# A nanobody against bacterial isochorismatase

A tryptophan, flanked by a phenylalanine and close to a leucine, stands out among the loops that form this site on our target, a bacterial isochorismatase. Every structure here is computed, and every effect rests on a model's assessment of the interface rather than on measurement.

Target sequence: MKCLLVIDMQEDYVGDSRNVKMYPYNTKELIDLINEKLLEYTSESVIYIVNRFFWELSRKPKRLVNGLSVISNNVFEKRKASCFSNKQLLAYLQNINARELELVGVDGNYCIKASAIDGVVNGYKILFNESLIGIGNHGKFQKTKNTLQRMGIIFKS

Starting nanobody: QVQLQESGGGLVQAGGSLRLSCTYSGQISSIVALGWFRQAPGKERETVATIIVGDGSTQYADAVKGRFTISRDNAKDTVYLEMNSLKPEDTAVYYCASGVRLSGGGIVYNWGQGTQVTVSS

Predicted structure:
């Protein structure tokens, strides 16, 4: 089964009130393109990942960004860069016999990179399209992209 | 890279007070947040108190709210945890941590070695 991992598309990083210096994404375009991609997937095969830093003590659920299509209740929280640090995510993917993971969201140099690497290490076929990934530092991303290609991660244009 | 060194742990009677210190060094201008964590035997490490470097705002776990105070001395590159009205349940190894912004964005965490706090009844 091919699954879509929607990573860190939360109000904190992609919302209108975000710290734009830290998260300088073209958020409207990114949301629109991800919503288009979501049309190719069933509810069961769409997973949303949200991030919480150690200094964020609120117990309120992290909010997915306004305007993002939410077609499943498969939402997993992580406190590390890689989404595979959440063992319930790994268990869910095994339960639905996931084999291939398409990664979309933010940031191409950090949470996306770490999750892609761990996805390969866990035996998944990893795909991503740069246009569906928010990148804060484009200069660094060329090195990131080279690293991921060497690991056999599949780029779609 | 940021290095963290805790001190001030020890044995104290219930109802007593203790002050933990954590000195940080290295690329300290990259620190965006500091915090104290604790881990009791057989339990997961938990957040105790945090301070945001940019605006000085603090947050506390419910279990310590009103009893513990986190503070920062910029001149000494030190973050403190003032612990009052200590309970046996506060017994744990206490860790200092920093959230550090990398060049080009992203956040990584650095941890100290920990200091033991034991509260006897």
């Amino acid at each position: 089964m091919k699954c879509l991992l929607v990573i860190d598309m939360q109000e904190d990083y992609v919302g209108d009130s975000r710290n734009v210096k830290m998260y300088p994404y073209n958020t409207k375009e990114l949301i629109d393109l991800i919503n288009e991609k979501l049309l190719e997937y069933t509810s069961e095969s769409v997973i949303y990942i949200v991030n919480r830093f150690f200094w964020e003590l609120s117990r309120k659920p992290k909010r997915l960004v306004n305007g993002l299509s939410v077609i499943s209740n498969n939402v997993f929280e992580k406190r590390k860069a890689s989404c595979f640090s959440n063992k319930q995510l790994l268990a869910y993917l095994q339960n639905i016999n996931a084999r291939e993971l398409e990664l979309v969201g933010v940031d191409g140099n950090y949470c996306i990179k770490a999750s892609a690497i761990d996805g390969v290490v866990n035996g998944y076929k990893i795909l991503f399209n740069e246009s569906l990934i928010g990148i804060g530092n484009h200069g660094k991303f060329q090195k990131t992209k080279n690293t991921l290609q060497r690991m056999g991660i599949i780029f779609k244009s | 890279q940021v290095q963290l060194q805790e001190s001030g742990g020890g044995l104290v009677q219930a109802g007593g007070s203790l002050r933990l210190s954590c000195t940080y060094s290295g690329q300290i201008s990259s620190i965006v947040a500091l915090g104290w964590f604790r881990q009791a035997p057989g339990k997961e490490r938990e957040t105790v108190a945090t301070i945001i470097v940019g605006d000085g705002s603090t947050q506390y776990a419910d279990a310590v709210k009103g009893r513990f105070t986190i503070s920062r001395d910029n001149a000494k590159d030190t973050v403190y945890l003032e612990m009052n009205s200590l309970k046996p349940e506060d017994t744990a190894v206490y860790y200092c941590a920093s959230g550090v912004r990398l060049s080009g964005g992203g956040i990584v965490y650095n941890w100290g070695q920990g200091t033991q706090v034991t509260v006897s009844s």

Residues are numbered sequentially along each chain, not by an antibody scheme. Initially, binder Val32, Ala33, Thr50, Ile52, Ile107 and Tyr109 surround the target's Trp55. The binder's CDR3 loop, which includes glycines 104 to 106, also reaches target Met22 and Tyr110. Each trial mutates the parent sequence, meaning the best design so far.

## Trial 1: G106F/I107Y

Predicted binding after G106F/I107Y is reduced. In the parent, Gly106 grazes target Tyr110, while Ile107 rests against target Met22, Phe53 and Trp55. The variant cannot be placed reliably. Two aromatic rings may crowd CDR3, but we cannot separate their effects.

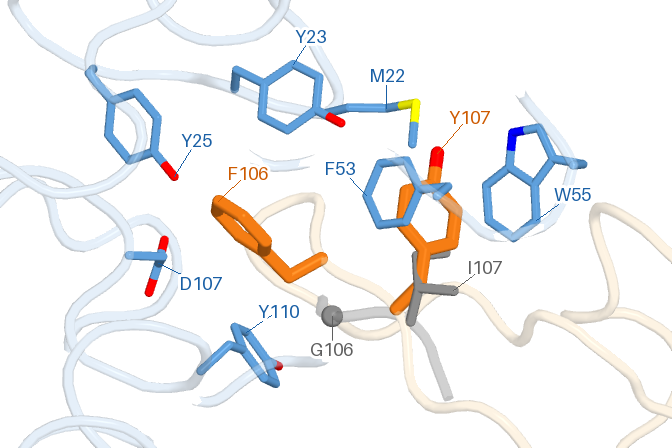
G106F/I107Y, with old side chains in gray, new ones in orange, and target residues including Met22, Phe53, Trp55 and Tyr110 in blue. Only one of the repeated predictions is pictured each time, with dashes for its possible hydrogen bonds; the text follows the consensus of the predictions, so the two can differ.

## Trial 2: R101I/Y109W

Modelled binding after R101I/Y109W moves sharply upward. In CDR3, Ile101 keeps arginine's contact with target Met22 and adds Lys21, perhaps helped by losing a positive charge near that lysine. Tyr109 touches target Phe53, Phe54 and Trp55 and hydrogen-bonds to the Phe54 backbone, whereas Trp109 leans on Trp55 alone.

The whole binder also shifts. Its Phe37 meets target Trp55, and its Thr47 and Ser103 hydrogen-bond to the backbones of target Trp55 and Gly136, respectively. Binder Val32 and Ala33 leave Trp55, and binder Thr50 leaves Phe54. Neither mutation can take sole credit, and both enter the parent sequence.

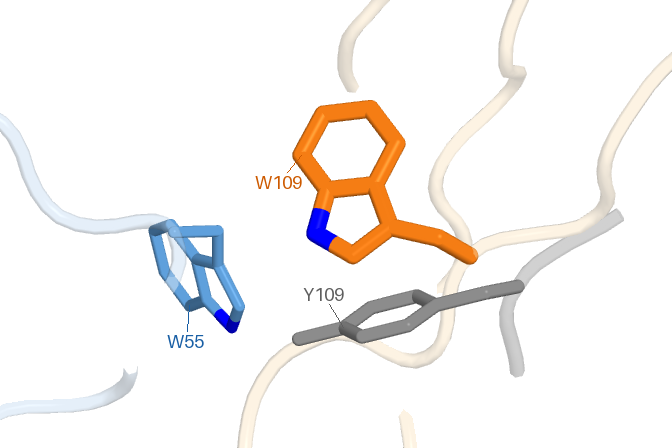
Y109W beside target Trp55, with the old binder superimposed on the new pose.

## Trial 3: T50D/G106Y

Under T50D/G106Y, predicted affinity goes down steeply. Thr50 in CDR2 only brushes target Leu57, as Gly106 does target Met22, Tyr23 and Phe53. No dependable complex emerges. A charge beside leucine, a bulky ring in CDR3, or both could be responsible.

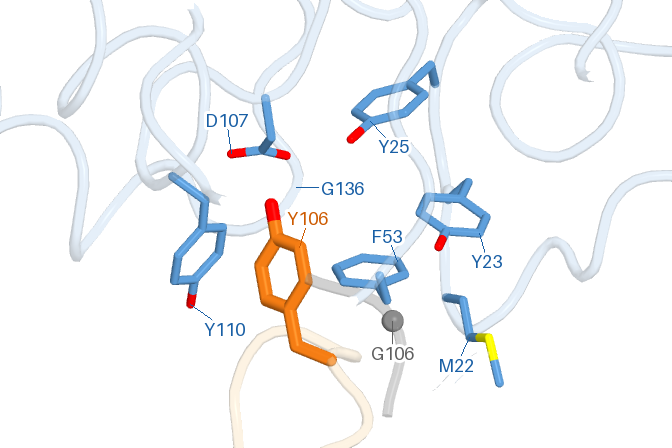
G106Y overlaid on the earlier pose, near target Met22, Tyr23 and Phe53.

## Trial 4: G104Y

Incorporating G104Y is expected to reduce affinity greatly. Binder Gly104 shares a backbone-to-backbone hydrogen bond with target Met22. So close an approach may leave no room for a ring, though the variant's placement is too uncertain to show this.

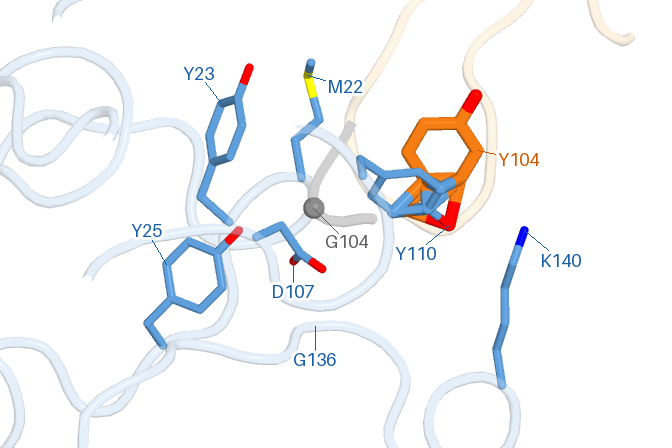
G104Y among target residues including Met22, Tyr23 and Tyr110.

## Trial 5: G105D

Computed binding after G105D is much weaker. Gly105 lightly touches target Met22, Phe53 and Tyr110, while aspartate settles against Tyr110. The cost may come from stripping water from a carboxylate beside an aromatic ring, or from restricting the loop.

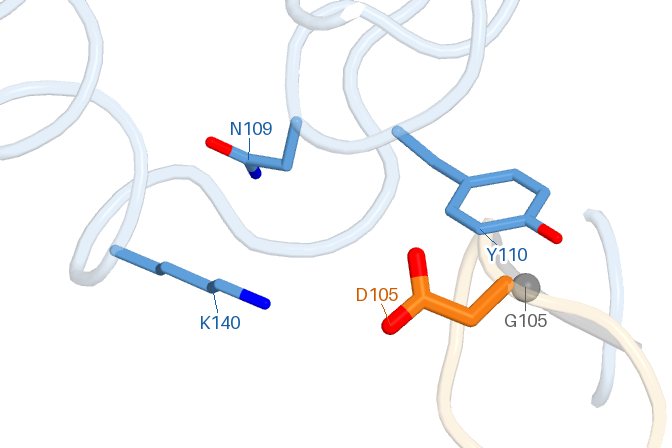
G105D with target Asn109, Tyr110 and Lys140.

## Trial 6: G106Y

Modelled binding after G106Y moves far downward. Glycine's glancing contacts with target Met22, Tyr23 and Phe53 give way to an unresolved arrangement. This mutation suffices for a large loss, so trial 3 tells us little about Asp50.

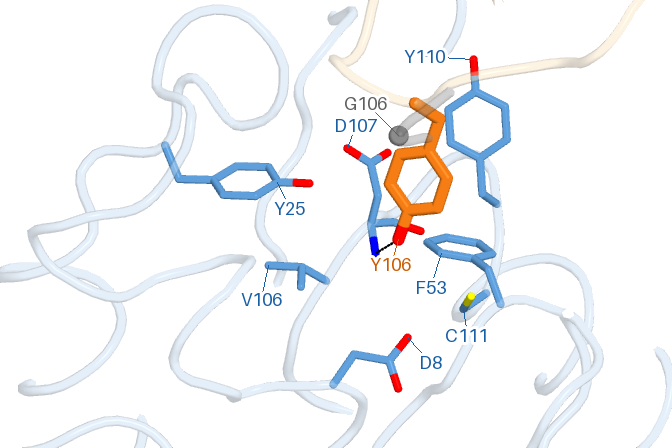
G106Y near target Tyr25, Phe53, Asp107 and Tyr110.

## Trial 7: G104R/G105W

Under G104R/G105W, predicted affinity drops heavily. Two large side chains enter the stretch that bonds to target Met22 and skims Phe53 and Tyr110. The model finds no convincing fit, plausibly because of crowding at either position.

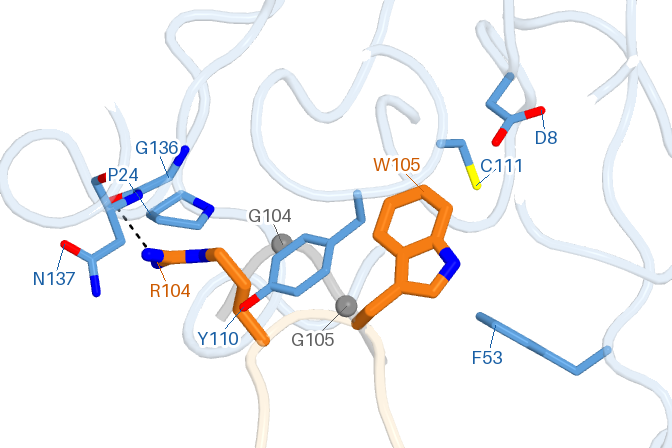
G104R/G105W with target residues including Pro24, Phe53 and Tyr110.

## Trial 8: G106L/W109L

Incorporating G106L/W109L is predicted to cut affinity substantially. The pair adds bulk near target Met22, Tyr23 and Phe53 and removes the binder's indole ring from target Trp55. Without a trustworthy structure, either change remains a possible cause.

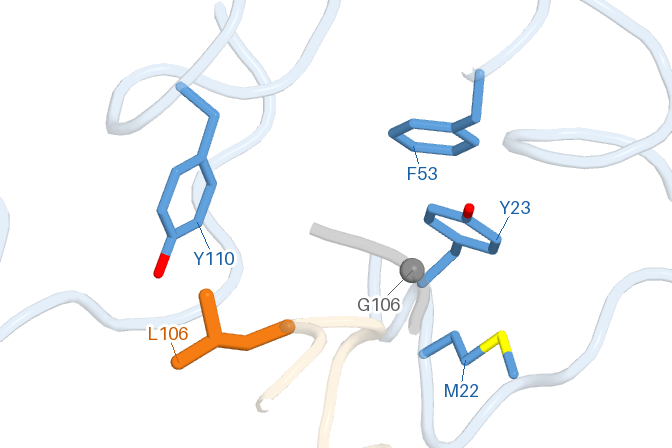
G106L overlaid on the earlier pose, beside target Met22, Tyr23, Phe53 and Tyr110.

## Trial 9: W109F

Predicted binding after W109F is greatly reduced. Phenylalanine offers a smaller ring in place of the one resting on target Trp55, and the binder's position becomes uncertain. Aromatic character alone is apparently insufficient here.

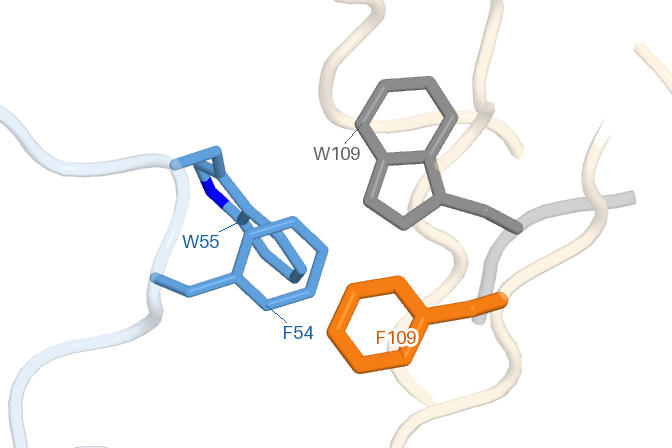
W109F beside target Phe54 and Trp55.

## Trial 10: W109V

Modelled binding after W109V stays about level. Valine contacts target Phe54 instead of Trp55, and binder Thr47 moves its hydrogen bond to the Phe54 backbone. Binder Ala33 and Thr50 take over from Phe37 against Trp55, while binder Ile101 loses target Lys21.

This rearrangement may compensate for the missing ring. Since valine fares better than phenylalanine, size alone cannot explain this position. The parent sequence keeps Trp109.

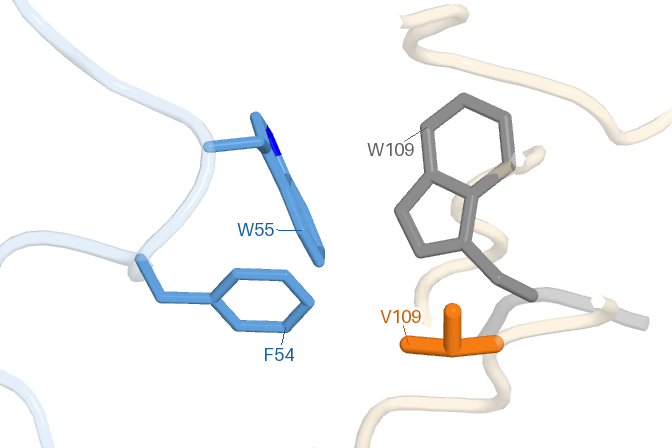
W109V beside target Phe54 and Trp55.

## Trial 11: G104V

Under G104V, computed affinity falls sharply, and no reliable binding mode appears. Valine branches close to the main chain and may disfavor the shape that lets Gly104 hydrogen-bond to target Met22.

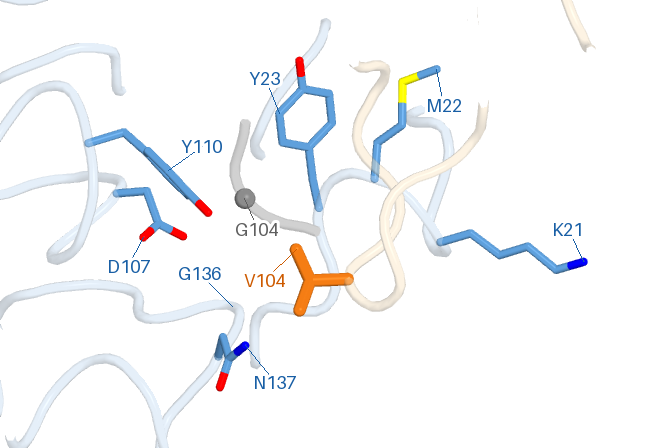
G104V overlaid on the earlier pose, near target Lys21, Met22 and Tyr23.

## Trial 12: G104S

Incorporating G104S is expected to lower affinity severely. Even this small side chain at the link to target Met22 leaves the complex ill-defined. Together with tyrosine and valine, serine suggests that the position needs glycine's compactness or backbone freedom.

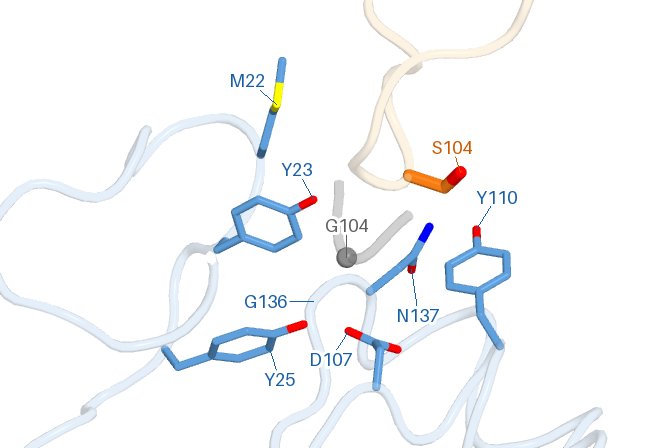
G104S overlaid on the earlier pose, near target Met22, Tyr23 and Gly136.

## Trial 13: G106V/I107V

Predicted binding after G106V/I107V is far weaker. One mutation enlarges the glycine beside target Met22, Tyr23 and Phe53, and the other shortens the isoleucine spanning target Met22 and Trp55. The new contacts are uncertain. The loss resembles other Gly106 replacements, although I107V may contribute.

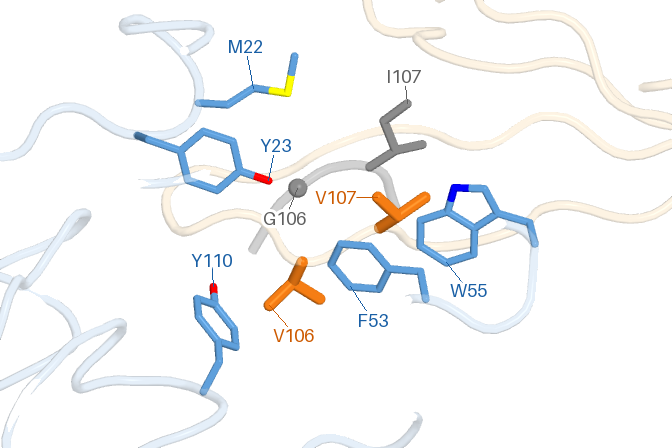
G106V/I107V with target Met22, Tyr23, Phe53, Trp55 and Tyr110.

## Trial 14: S103D

Modelled binding after S103D moves downward. Ser103 in CDR3 hydrogen-bonds to the backbone of target Gly136, whereas aspartate touches that residue without the bond. A charged group with no compensating partner probably suits this spot poorly.

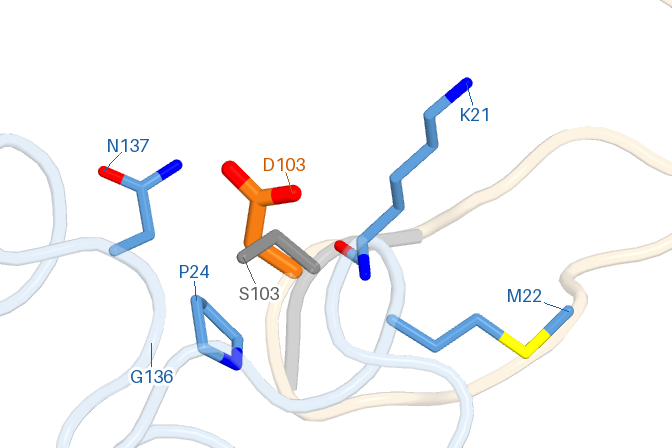
S103D near target Pro24, Gly136 and Asn137.

## Trial 15: T50Y

Under T50Y, predicted affinity goes up. Threonine scarcely reaches target Leu57, but tyrosine lies against both Trp55 and Leu57. Its ring appears to fill spare room between CDR2 and these hydrophobic side chains. T50Y joins the parent sequence.

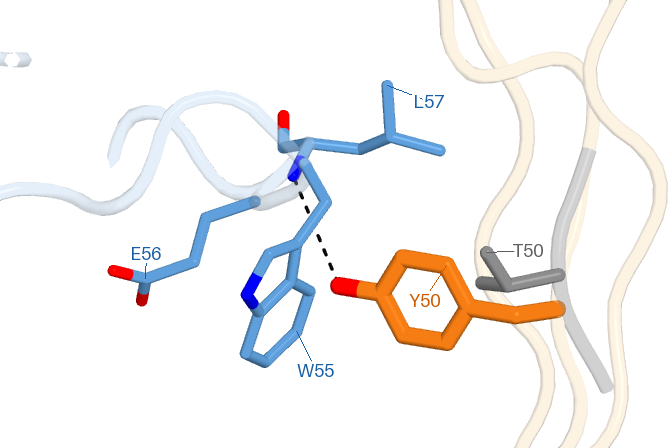
T50Y with target Trp55, Glu56 and Leu57.

## Trial 16: S103T

Incorporating S103T is predicted to boost affinity. Serine's hydrogen bond to target Gly136 gives way to threonine's packing against Pro24 and Gly136, and binder Ile107 loses contact with target Met22. The extra methyl group may gain enough nonpolar contact at the proline to outweigh both losses. S103T is carried forward.

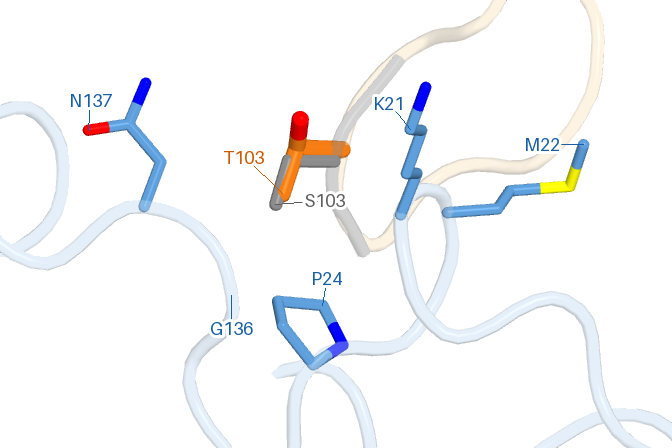
S103T near target Met22, Pro24 and Gly136.

## Trial 17: T103L/G105S

Computed binding after T103L/G105S is reduced. Leucine retains the contacts with target Pro24 and Gly136. Ser105 presses on target Tyr110, where glycine only skims Tyr23, Phe53 and Tyr110, and binder Ile107 regains target Met22. These contacts do not explain the decline, and neither mutation is kept.

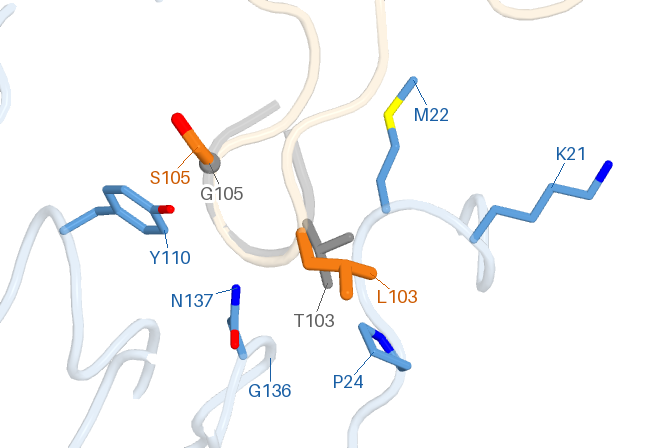
T103L/G105S near target Pro24, Tyr110 and Gly136.

## The resulting design: T50Y/R101I/S103T/Y109W

The best design carries these four mutations and is predicted to bind far better than the starting nanobody, with a confidently modelled interface.

Final sequence: QVQLQESGGGLVQAGGSLRLSCTYSGQISSIVALGWFRQAPGKERETVAYIIVGDGSTQYADAVKGRFTISRDNAKDTVYLEMNSLKPEDTAVYYCASGVILTGGGIVWNWGQGTQVTVSS

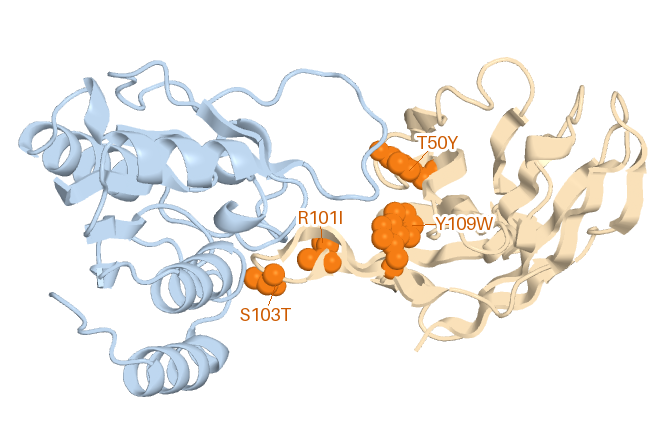
The final complex, with the target in pale blue, the binder in pale orange, and the T50Y/R101I/S103T/Y109W side chains as orange spheres.

## What this target wants

The predictions favor an aromatic and aliphatic enclosure for target Trp55, built from binder Phe37, Tyr50, Ile107 and Trp109, with Thr47 hydrogen-bonding to its backbone. In the final model, Tyr50 also bonds to the backbone of target Leu57, and binder Gln59 covers target Leu57 and Ser58. At binder position 109, valine roughly matches tryptophan in the Thr50 background, but phenylalanine does not.

Across the neighboring target loops, the predictions favor uncharged CDR3 side chains: Ile101 against target Lys21 and Met22, Leu102 against Tyr110, and Thr103 against Pro24 and Gly136. They disfavor aspartate at binder positions 103 and 105. Most consistently, they favor keeping glycines 104 to 106, since every variant that replaces one, alone or with another mutation, is predicted to bind less well.